The target is the Co2+/Mg2+ efflux protein ApaG from a Marinimicrobia bacterium.

Target sequence: MKNNVIITVKSKYLADKSLPQKSYFLFSYKVNILNKRADSVRLISRYWNIIDGDGNNEDIYGPGVVGQQPWIKKNERFEYTSYCPLKTPIGKMGGAFQMTKDEIEFFDVPILHFELAANQELN

Starting antibody Fv, numbered sequentially along each chain: VH: EVQLQQSGPELVKPGASVKISCKASGYTSKIGFLNWVKQSHGKSLEWIGDISPGSGKASYNQKFKARATLTVDKSSSTAYMELRSLTSEDSAVYYCVKFGEYRKSGNYKDVWGTGTTVTVSS VL: DIVMTQSPASLAVSLGQRATISCRASKSVTFVGKNLLHWYQQKPGQPPKLLIYLASNLNSGVPVRFSGSGSGTDFTLNIHPVEEEDVATYYCQHRLYGIYTFGSGTKLEIK

Predicted starting complex, target first:
């Protein structure tokens, strides 16, 4: 879907907040949203699909991000960090943002699945 | 555990306004978007709108946009819903609600307020 | 402007039998292939309680005798076997576009 809203995500394994012996692996993910459209857009809701190393799926749908539904002006960025626990040291995460320019018509901005992996420095 | 305590019953005349409150209490102070829902006399539920407690910005169901105002007081962790130009059709129970984000392993569940009965009579 | 219509408006079912409740949306409630359709139970004097999210997923603590199915515009809640504590009104809800719309409701009674 071509909509001139560019999503980039950088993930990080949080070893100091993880408990591998209890199958608890915590990741942060930093999302950067760049509006390359000619008009302002508002982020209304998010969807995340989370797949762990065993193939288990979880689905999350909720309003906004980090308690906000920001308007993002032409050529402006909105950035936030959030967290994802997994039961396995590897998995992936992806989804979509639901956005609008006028609060009347809405469009989806897909987020291709990105990897969550512990011990990335060993690769 | 988060609780949402609402103000008591209101008896009002047609044409008047009502302002009801919803106070968040309990373990978490970081409640997400707070919603308001109307339920008329054992009938369906209608979403009025929501408000971000951080930014104070509200969004409204188009049906209520002209008559409803949602506000928050961050210092008291209290949200308010004002409804103006009341008619008998506004007689209902009004709930404040934090709708949960659905995650199989998550802790986020719906939190419904205690409800506020508004009766509009002449 | 998505209207949620439930049928039947009321339903009487014998203990141990199946209750089937339908919900129809006037437009598809799909977001990225996910049905943003949820089911609530409301007992008298209580606020609604979430049963099913995203059409078919049981909420935490909900008995497996509740199940949801459907896609797009047509959805079904099944209760089998029906037990005495299931006497309630059931609502479907969509959450598309950050708008929350509830269905007309179905009252379940034991006959």
């Amino acid at each position: 879907m071509k909509n001139n809203v560019i999503i980039t995500v950088k993930s990080k394994y949080l070893a100091d907040k993880s408990l591998p012996q209890k199958s608890y692996f915590l990741f942060s993910y930093k999302v950067n949203i760049l509006n390359k459209r000619a008009d302002s857009v508002r982020l209304i809701s998010r969807y995340w699909n989370i797949i762990d190393g065993d193939g288990n799926n979880e689905d999350i749908y909720g309003p906004g991000v980090v308690g906000q539904q920001p308007w993002i002006k032409k050529n402006e960025r909105f950035e936030y960090t959030s967290y994802c626990p997994l039961k396995t040291p590897i998995g992936k995460m992806g989804g979509a943002f639901q956005m609008t320019k006028d609060e009347i018509e809405f469009f989806d901005v897909p987020i291709l699945h990105f990897e969550l992996a512990a011990n990335q420095e060993l690769n | 555990e988060v609780q949402l305590q609402q103000s008591g019953p209101e008896l009002v005349k047609p044409g008047a306004s009502v302002k009801i409150s919803c106070k968040a209490s309990g373990y978490t102070s970081k409640i997400g978007f707070l919603n308001w829902v109307k339920q008329s006399h054992g009938k369906s539920l209608e979403w009025i709108g929501d408000i971000s407690p951080g930014s104070g910005k509200a969004s409204y169901n188009q049906k209520f946009k002209a008559r409803a105002t949602l506000t928050v007081d961050k210092s008291s962790s209290t949200a308010y819903m004002e409804l103006r130009s009341l008619t008998s059709e506004d007689s209902a129970v009004y709930y404040c609600v934090k709708f949960g984000e659905y995650r199989k392993s998550g802790n986020y569940k719906d939190v419904w307020g205690t409800g506020t009965t508004v009766t509009v009579s002449s | 402007d998505i209207v949620m219509t439930q049928s039947p408006a009321s339903l009487a079912v014998s203990l141990g039998q199946r209750a089937t409740i339908s919900c129809r949306a006037s437009k598809s409630v799909t977001f990225v292939g996910k049905n943003l359709l949820h089911w609530y139970q409301q007992k008298p004097g209580q606020p609604p309680k979430l049963l099913i999210y995203l059409a078919s997923n049981l909420n935490s603590g909900v008995p497996v005798r509740f199940s949801g199915s459907g896609s797009g515009t047509d959805f079904t809640l099944n209760i089998h076997p029906v037990e005495e504590e299931d006497v309630a009104t059931y609502y479907c809800q969509h959450r598309l576009y950050g708008i929350y719309t509830f269905g007309s409701g179905t009252k379940l009674e034991i006959k």

Nothing here is measured experimentally; all structures and effects on binding are computational predictions.

## Design 1

Problem: Is binding to the target enhanced by VH K104T with VL G98L?

Solution: Yes, it is predicted to be enhanced. In CDR-H3, the lysine only grazes target E58, whereas threonine rests against it and hydrogen-bonds to the backbone of target D59. Nearby, VH Y102 gains a backbone hydrogen bond with target Y61, suggesting that the loop now pairs with this strand. In CDR-L3, leucine reaches target I44, S45, Y61 and P63, where glycine makes little contact. Either mutation could be responsible, and both enter the template, the best design so far.

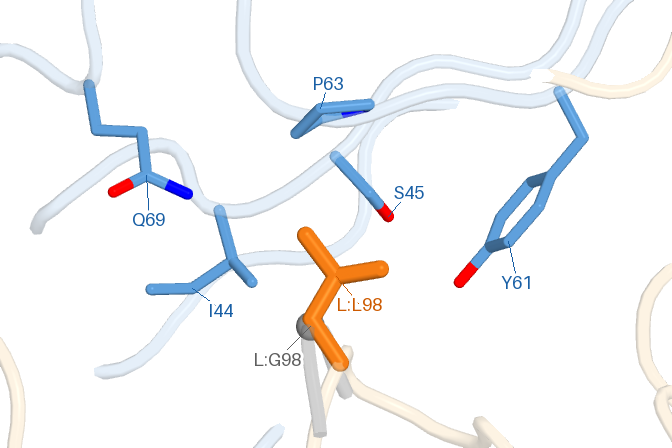
VL G98L is shown with target I44, S45, Y61, P63 and Q69, with the old side chain gray, the new one orange and the target's residues blue. Only one of the repeated predictions is pictured each time, with dashes for its possible hydrogen bonds; some don't hold up in repeat predictions, and the text doesn't count them.

## Design 2

Problem: Would VH S52D with VH S59D disrupt binding?

Solution: Yes, the prediction is that binding suffers. In CDR-H2, VH S52 hydrogen-bonds to the backbone of target G67, and aspartate loses that bond. VH D59 turns a hydrogen bond with target R42 into a salt bridge, but also approaches target E103, so repulsion may offset the attraction. The template stands.

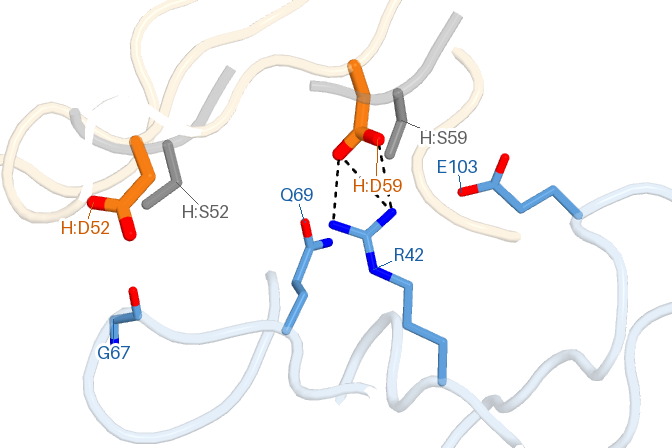
VH S52D and S59D are shown with target R42, G67, Q69 and E103.

## Design 3

Problem: Is the variant with VH Y102R and VH T104K predicted to bind less well than the template?

Solution: Yes, weaker binding is predicted. Arginine leans on target I60, giving up the tyrosine's packing on target D59 and Y61 and its backbone bond. Lysine forfeits the threonine's bonds to target D59, and VH R103 and S105 lose their polar links to target E58. Extra positive charge near acidic residues seems a poor trade for a well-seated CDR-H3, and neither mutation is kept.

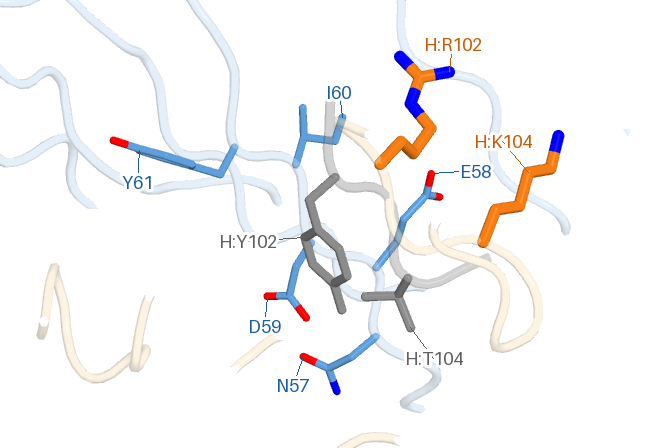
VH Y102R and T104K are shown with target N57, E58, D59, I60 and Y61.

## Design 4

Problem: What is the call on VH Y102N: keep, cut, or indifferent?

Solution: Cut; predicted binding worsens. The small, polar asparagine only brushes target D59, I60 and Y61. VH E101 takes over the backbone bond to target Y61, but VH T104 loses its backbone pairing with target D59. This single mutation suggests that the tyrosine both covers the strand and steadies the loop.

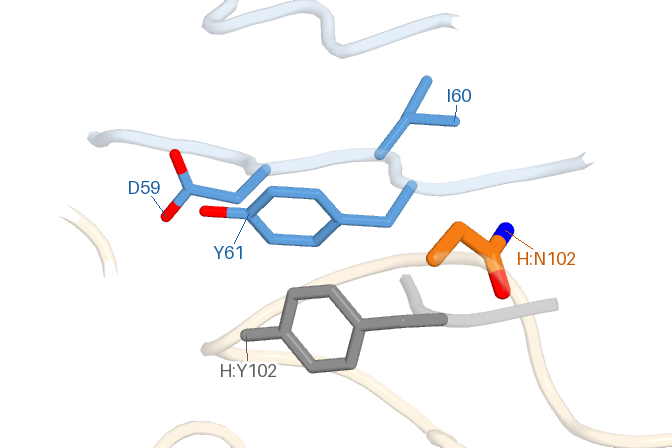
VH Y102N is shown with target D59, I60 and Y61.

## Design 5

Problem: Does VL R95Y with VL L98N do anything to binding at all?

Solution: Yes, the pair strengthens it in the model. In CDR-L3, arginine makes only glancing contact with target Y61. Tyrosine hydrogen-bonds to that residue's backbone and lies against target Y61 and P63, rings that suit an aromatic partner. Asparagine covers less surface than leucine, but keeps target I44 and adds a hydrogen bond to target Q69. Both mutations join the template, with their separate contributions unknown.

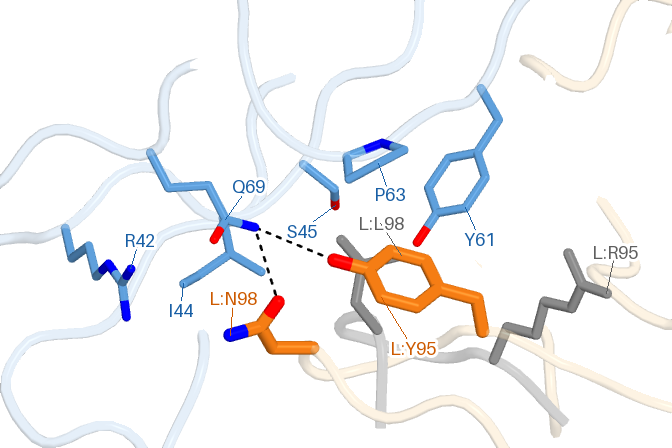
VL R95Y and L98N are shown with target R42, I44, S45, Y61, P63 and Q69.

## Design 6

Problem: If we swap in VL F31W, does the binder hold onto the target any differently?

Solution: Yes, it is predicted to hold on better. This CDR-L1 phenylalanine already sits against target Y47, Y61, Q98 and D108. Tryptophan keeps all four, extends to target S45 and R46, and hydrogen-bonds to target D108. A broader ring carrying an NH donor plausibly suits this partly aromatic, partly polar patch. The mutation is carried into the template.

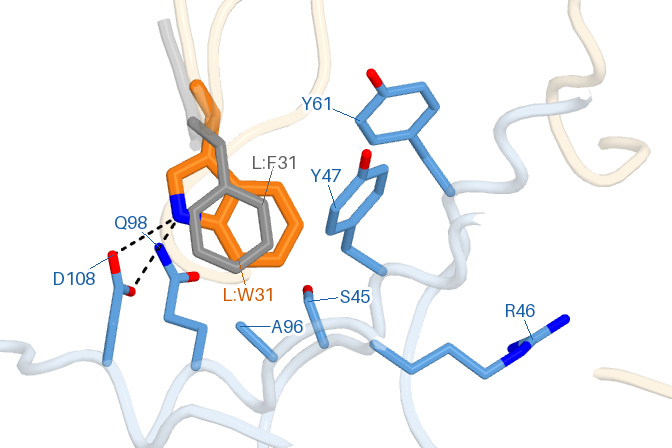
VL F31W is shown with target S45, R46, Y47, Y61, A96, Q98 and D108.

## Design 7

Problem: Is binding enhanced by VL L36F with VL N98L?

Solution: No, predicted binding is diminished. In CDR-L1, phenylalanine touches target Y61 just as leucine does, but VL W31 loses that contact and VL K34 loses its salt bridge to target D59, perhaps through crowding. VL L98 reaches target E103 and F106 while surrendering the hydrogen bond to target Q69. We keep the template.

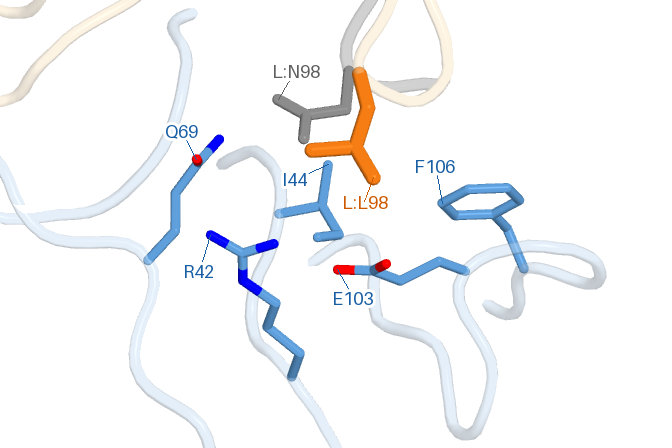
VL N98L is shown with target R42, I44, Q69, E103 and F106.

## Design 8

Problem: Would VH Y102D with VL Y95F disrupt binding?

Solution: Yes, and the predicted loss is large. Aspartate gives up the packing and backbone bond with target Y61, and VH T104 loses its bonds to target D59. VL F95 retains target P63 and adds contact with target Y61. The aspartate, an acid placed near an acidic strand, is therefore the likelier cause, though the pair cannot prove it. Both are discarded.

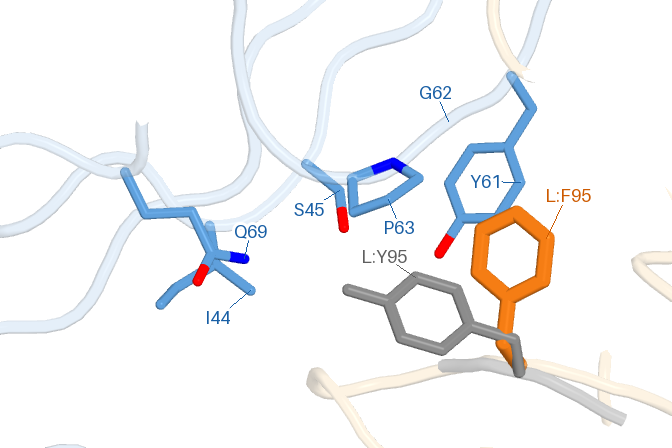
VL Y95F is shown with target I44, S45, Y61, G62, P63 and Q69.

## Design 9

Problem: Is the VL N59Q variant expected to bind less well than the template?

Solution: No, comparable binding is expected. Neither amide makes lasting contact with the target from this CDR-L2 position, so one extra methylene has little to affect. The template keeps its asparagine.

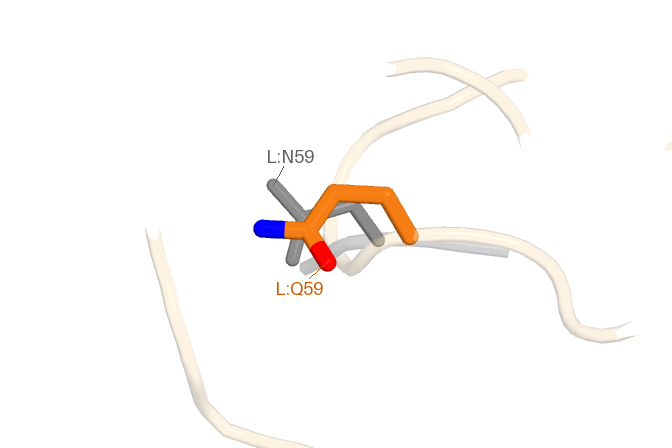
VL N59Q is shown, with no target residue near enough to draw.

## Design 10

Problem: Keep, cut, or indifferent on VL L36R?

Solution: Cut; modelled binding worsens. Both side chains rest on target Y61, so the contacts do not explain the decline. One possibility is the cost of partly burying a charge that finds no partner.

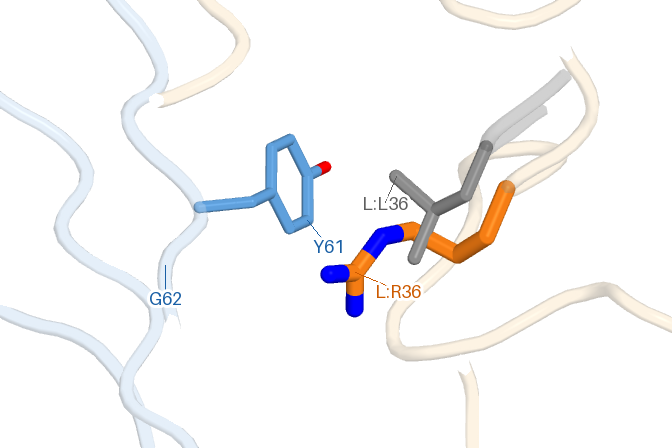
VL L36R is shown with target Y61 and G62.

## Design 11

Problem: Does VL L96T with VL N98L have any effect on binding?

Solution: Yes, it weakens predicted binding. In CDR-L3, threonine hydrogen-bonds to target Q98, which the original leucine hardly reaches. VL L98 keeps target I44 and touches target E103, but again lacks the bond to target Q69. That recurring loss hints that asparagine is the better fit here, and the template is unchanged.

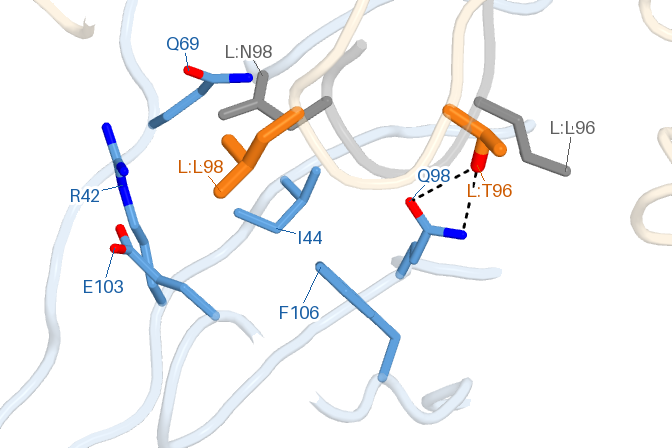
VL L96T and N98L are shown with target R42, I44, Q69, Q98, E103 and F106.

## Design 12

Problem: With VH Y102D and VH G106N swapped in, does the binder hold on any differently?

Solution: Yes, it loses some hold in the model. Aspartate trades target Y61 for I60, while VH E101 and R103 slip off target I60 and VH T104 loses its backbone pairing. VH position 106 has no stable target contact either way, although replacing glycine could restrict the loop. Neither mutation goes forward.

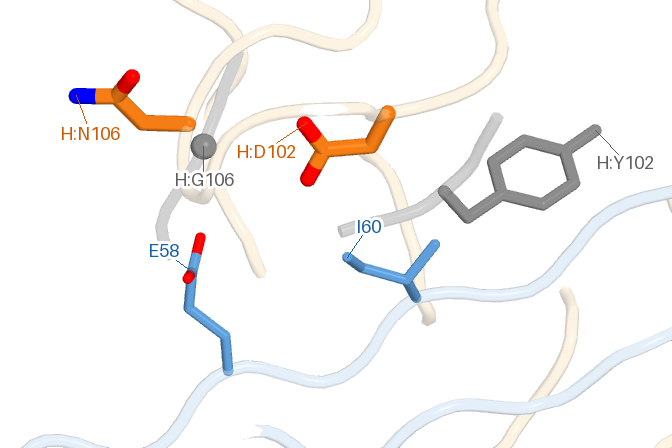
VH Y102D and G106N are shown with target E58 and I60, with the old binder overlaid on the new pose.

## Design 13

Problem: Is binding enhanced by VH S59F with VL Y97E?

Solution: No, it is computed to be diminished. Phenylalanine cannot reproduce the serine's hydrogen bond to target R42 and offers little packing in return. In CDR-L3, glutamate retains the backbone bond to target Q98 and contact with target F106, but loses the tyrosine's packing on target Q98. Either loss may matter, and the template stays.

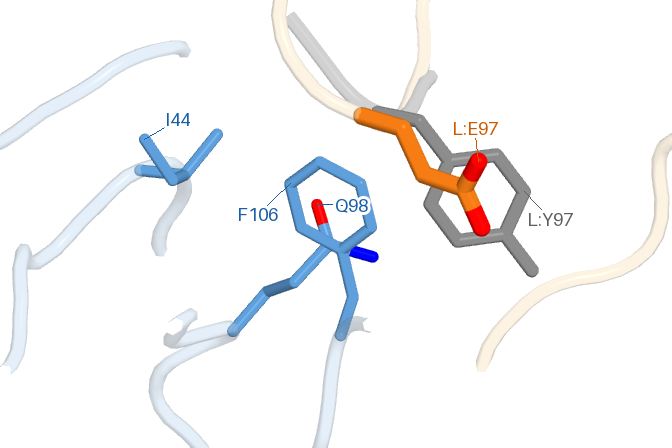
VL Y97E is shown with target I44, Q98 and F106.

## Design 14

Problem: Would VH F33M with VH T104K disrupt binding?

Solution: Yes, binding is predicted to weaken. The CDR-H1 phenylalanine spans target P63, G64, G67, Q68 and Q69, whereas methionine keeps only Q69. A flat ring probably suits this glycine-rich loop better than a flexible chain. Lysine also abandons the threonine's bonds to target D59, so the blame cannot be divided. Both are dropped.

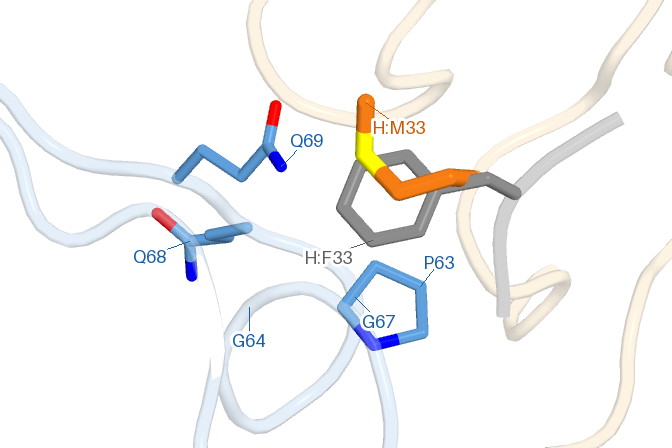
VH F33M is shown with target P63, G64, G67, Q68 and Q69.

## Design 15

Problem: Would the variant with VH S59G and VL Y100V be expected to bind less well than the template?

Solution: Yes, weaker binding is expected. Glycine removes the hydroxyl that bonds to target R42. In CDR-L3, valine loses the tyrosine's faint contact with target P63. Both mutations subtract without gaining a new partner, and the template stands.

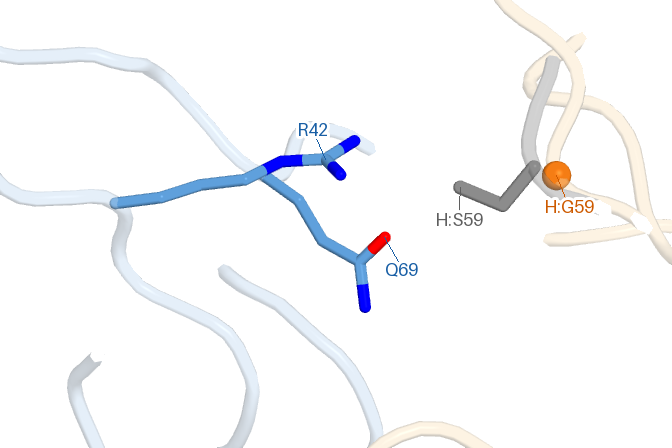
VH S59G is shown with target R42 and Q69.

## Design 16

Problem: What is the call on VL Y97F with VL N98D?

Solution: Cut; predicted binding worsens. Phenylalanine still lies against target Q98 and F106 but loses the backbone hydrogen bond to Q98. Aspartate preserves the asparagine's contacts and adds a salt bridge to target R42, yet sits near target E103, so the charge may cost what it earns. VL K34 also loses its salt bridge to target D59.

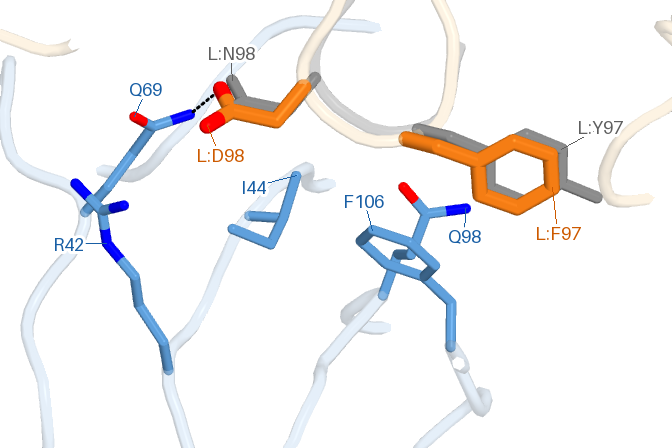
VL Y97F and N98D are shown with target R42, I44, Q69, Q98 and F106.

## Design 17

Problem: Does VH Y102F with VL Y95Q do anything to binding?

Solution: Yes, it is predicted to weaken it. Phenylalanine preserves both the packing and the backbone bond with target Y61. Glutamine loses target P63, and VL N98 comes away from target I44 and Q69. This points toward the loss of the VL ring, though neither mutation is tested alone. The template is retained.

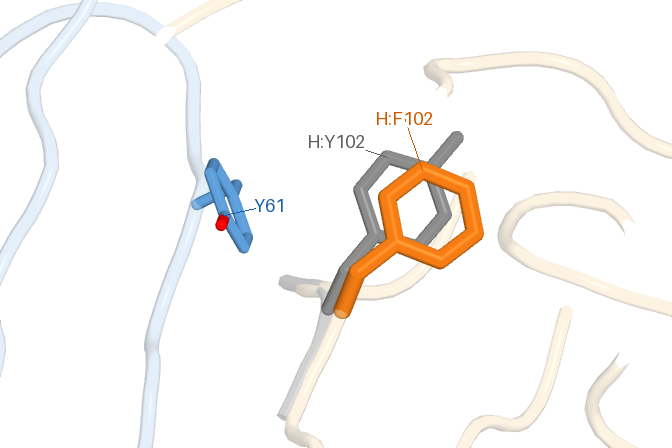
VH Y102F is shown with target Y61.

## The resulting binder

Design 6 is the best overall and is predicted to bind far better than the start, with a confidently modelled interface. It carries VH K104T and VL F31W, R95Y and G98N, the last reached by way of leucine.

Final sequence: VH: EVQLQQSGPELVKPGASVKISCKASGYTSKIGFLNWVKQSHGKSLEWIGDISPGSGKASYNQKFKARATLTVDKSSSTAYMELRSLTSEDSAVYYCVKFGEYRTSGNYKDVWGTGTTVTVSS VL: DIVMTQSPASLAVSLGQRATISCRASKSVTWVGKNLLHWYQQKPGQPPKLLIYLASNLNSGVPVRFSGSGSGTDFTLNIHPVEEEDVATYYCQHYLYNIYTFGSGTKLEIK

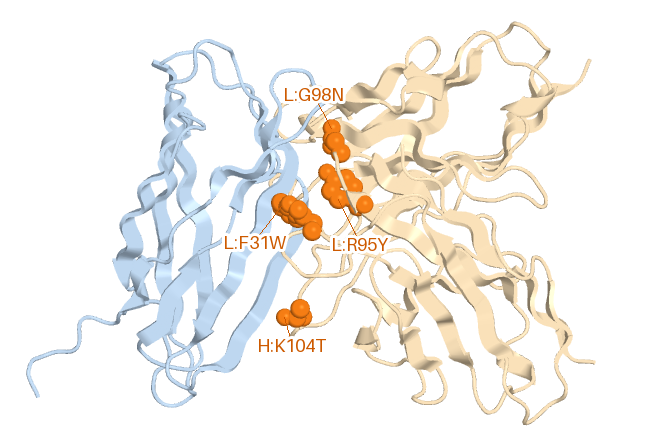
The final complex is shown with the target pale blue, the binder pale orange and side chains that differ from the start as orange spheres.

## What this target wants

The predictions favor a CDR-H3 paired with the target strand from E58 to Y61, using tyrosine at VH 102 and threonine at VH 104. Salt bridges join VH E101 to target R46, VH R103 to target E58, and VL K34 to target D59.

They also favor aromatic rings: VL W31 across target Y47, Y61 and D108, VH F33 on the target P63–Q69 loop, VL Y95 on target P63, and VL Y97 on target Q98 and F106. Leucine suits VL 36, beside target Y61. Small, neutral hydrogen-bonding residues complete the interface, with VH S52, VH S59 and VL N98 meeting target G67, R42 and Q69 respectively.

The predictions disfavor small polar or charged residues at VH 102, lysine at VH 104, arginine at VL 36, and acids that reach target R42 while approaching target E103. Only VL W31, VL L36 and VH Y102 are supported by single mutations; the other preferences are inferred from paired mutations and modelled contacts.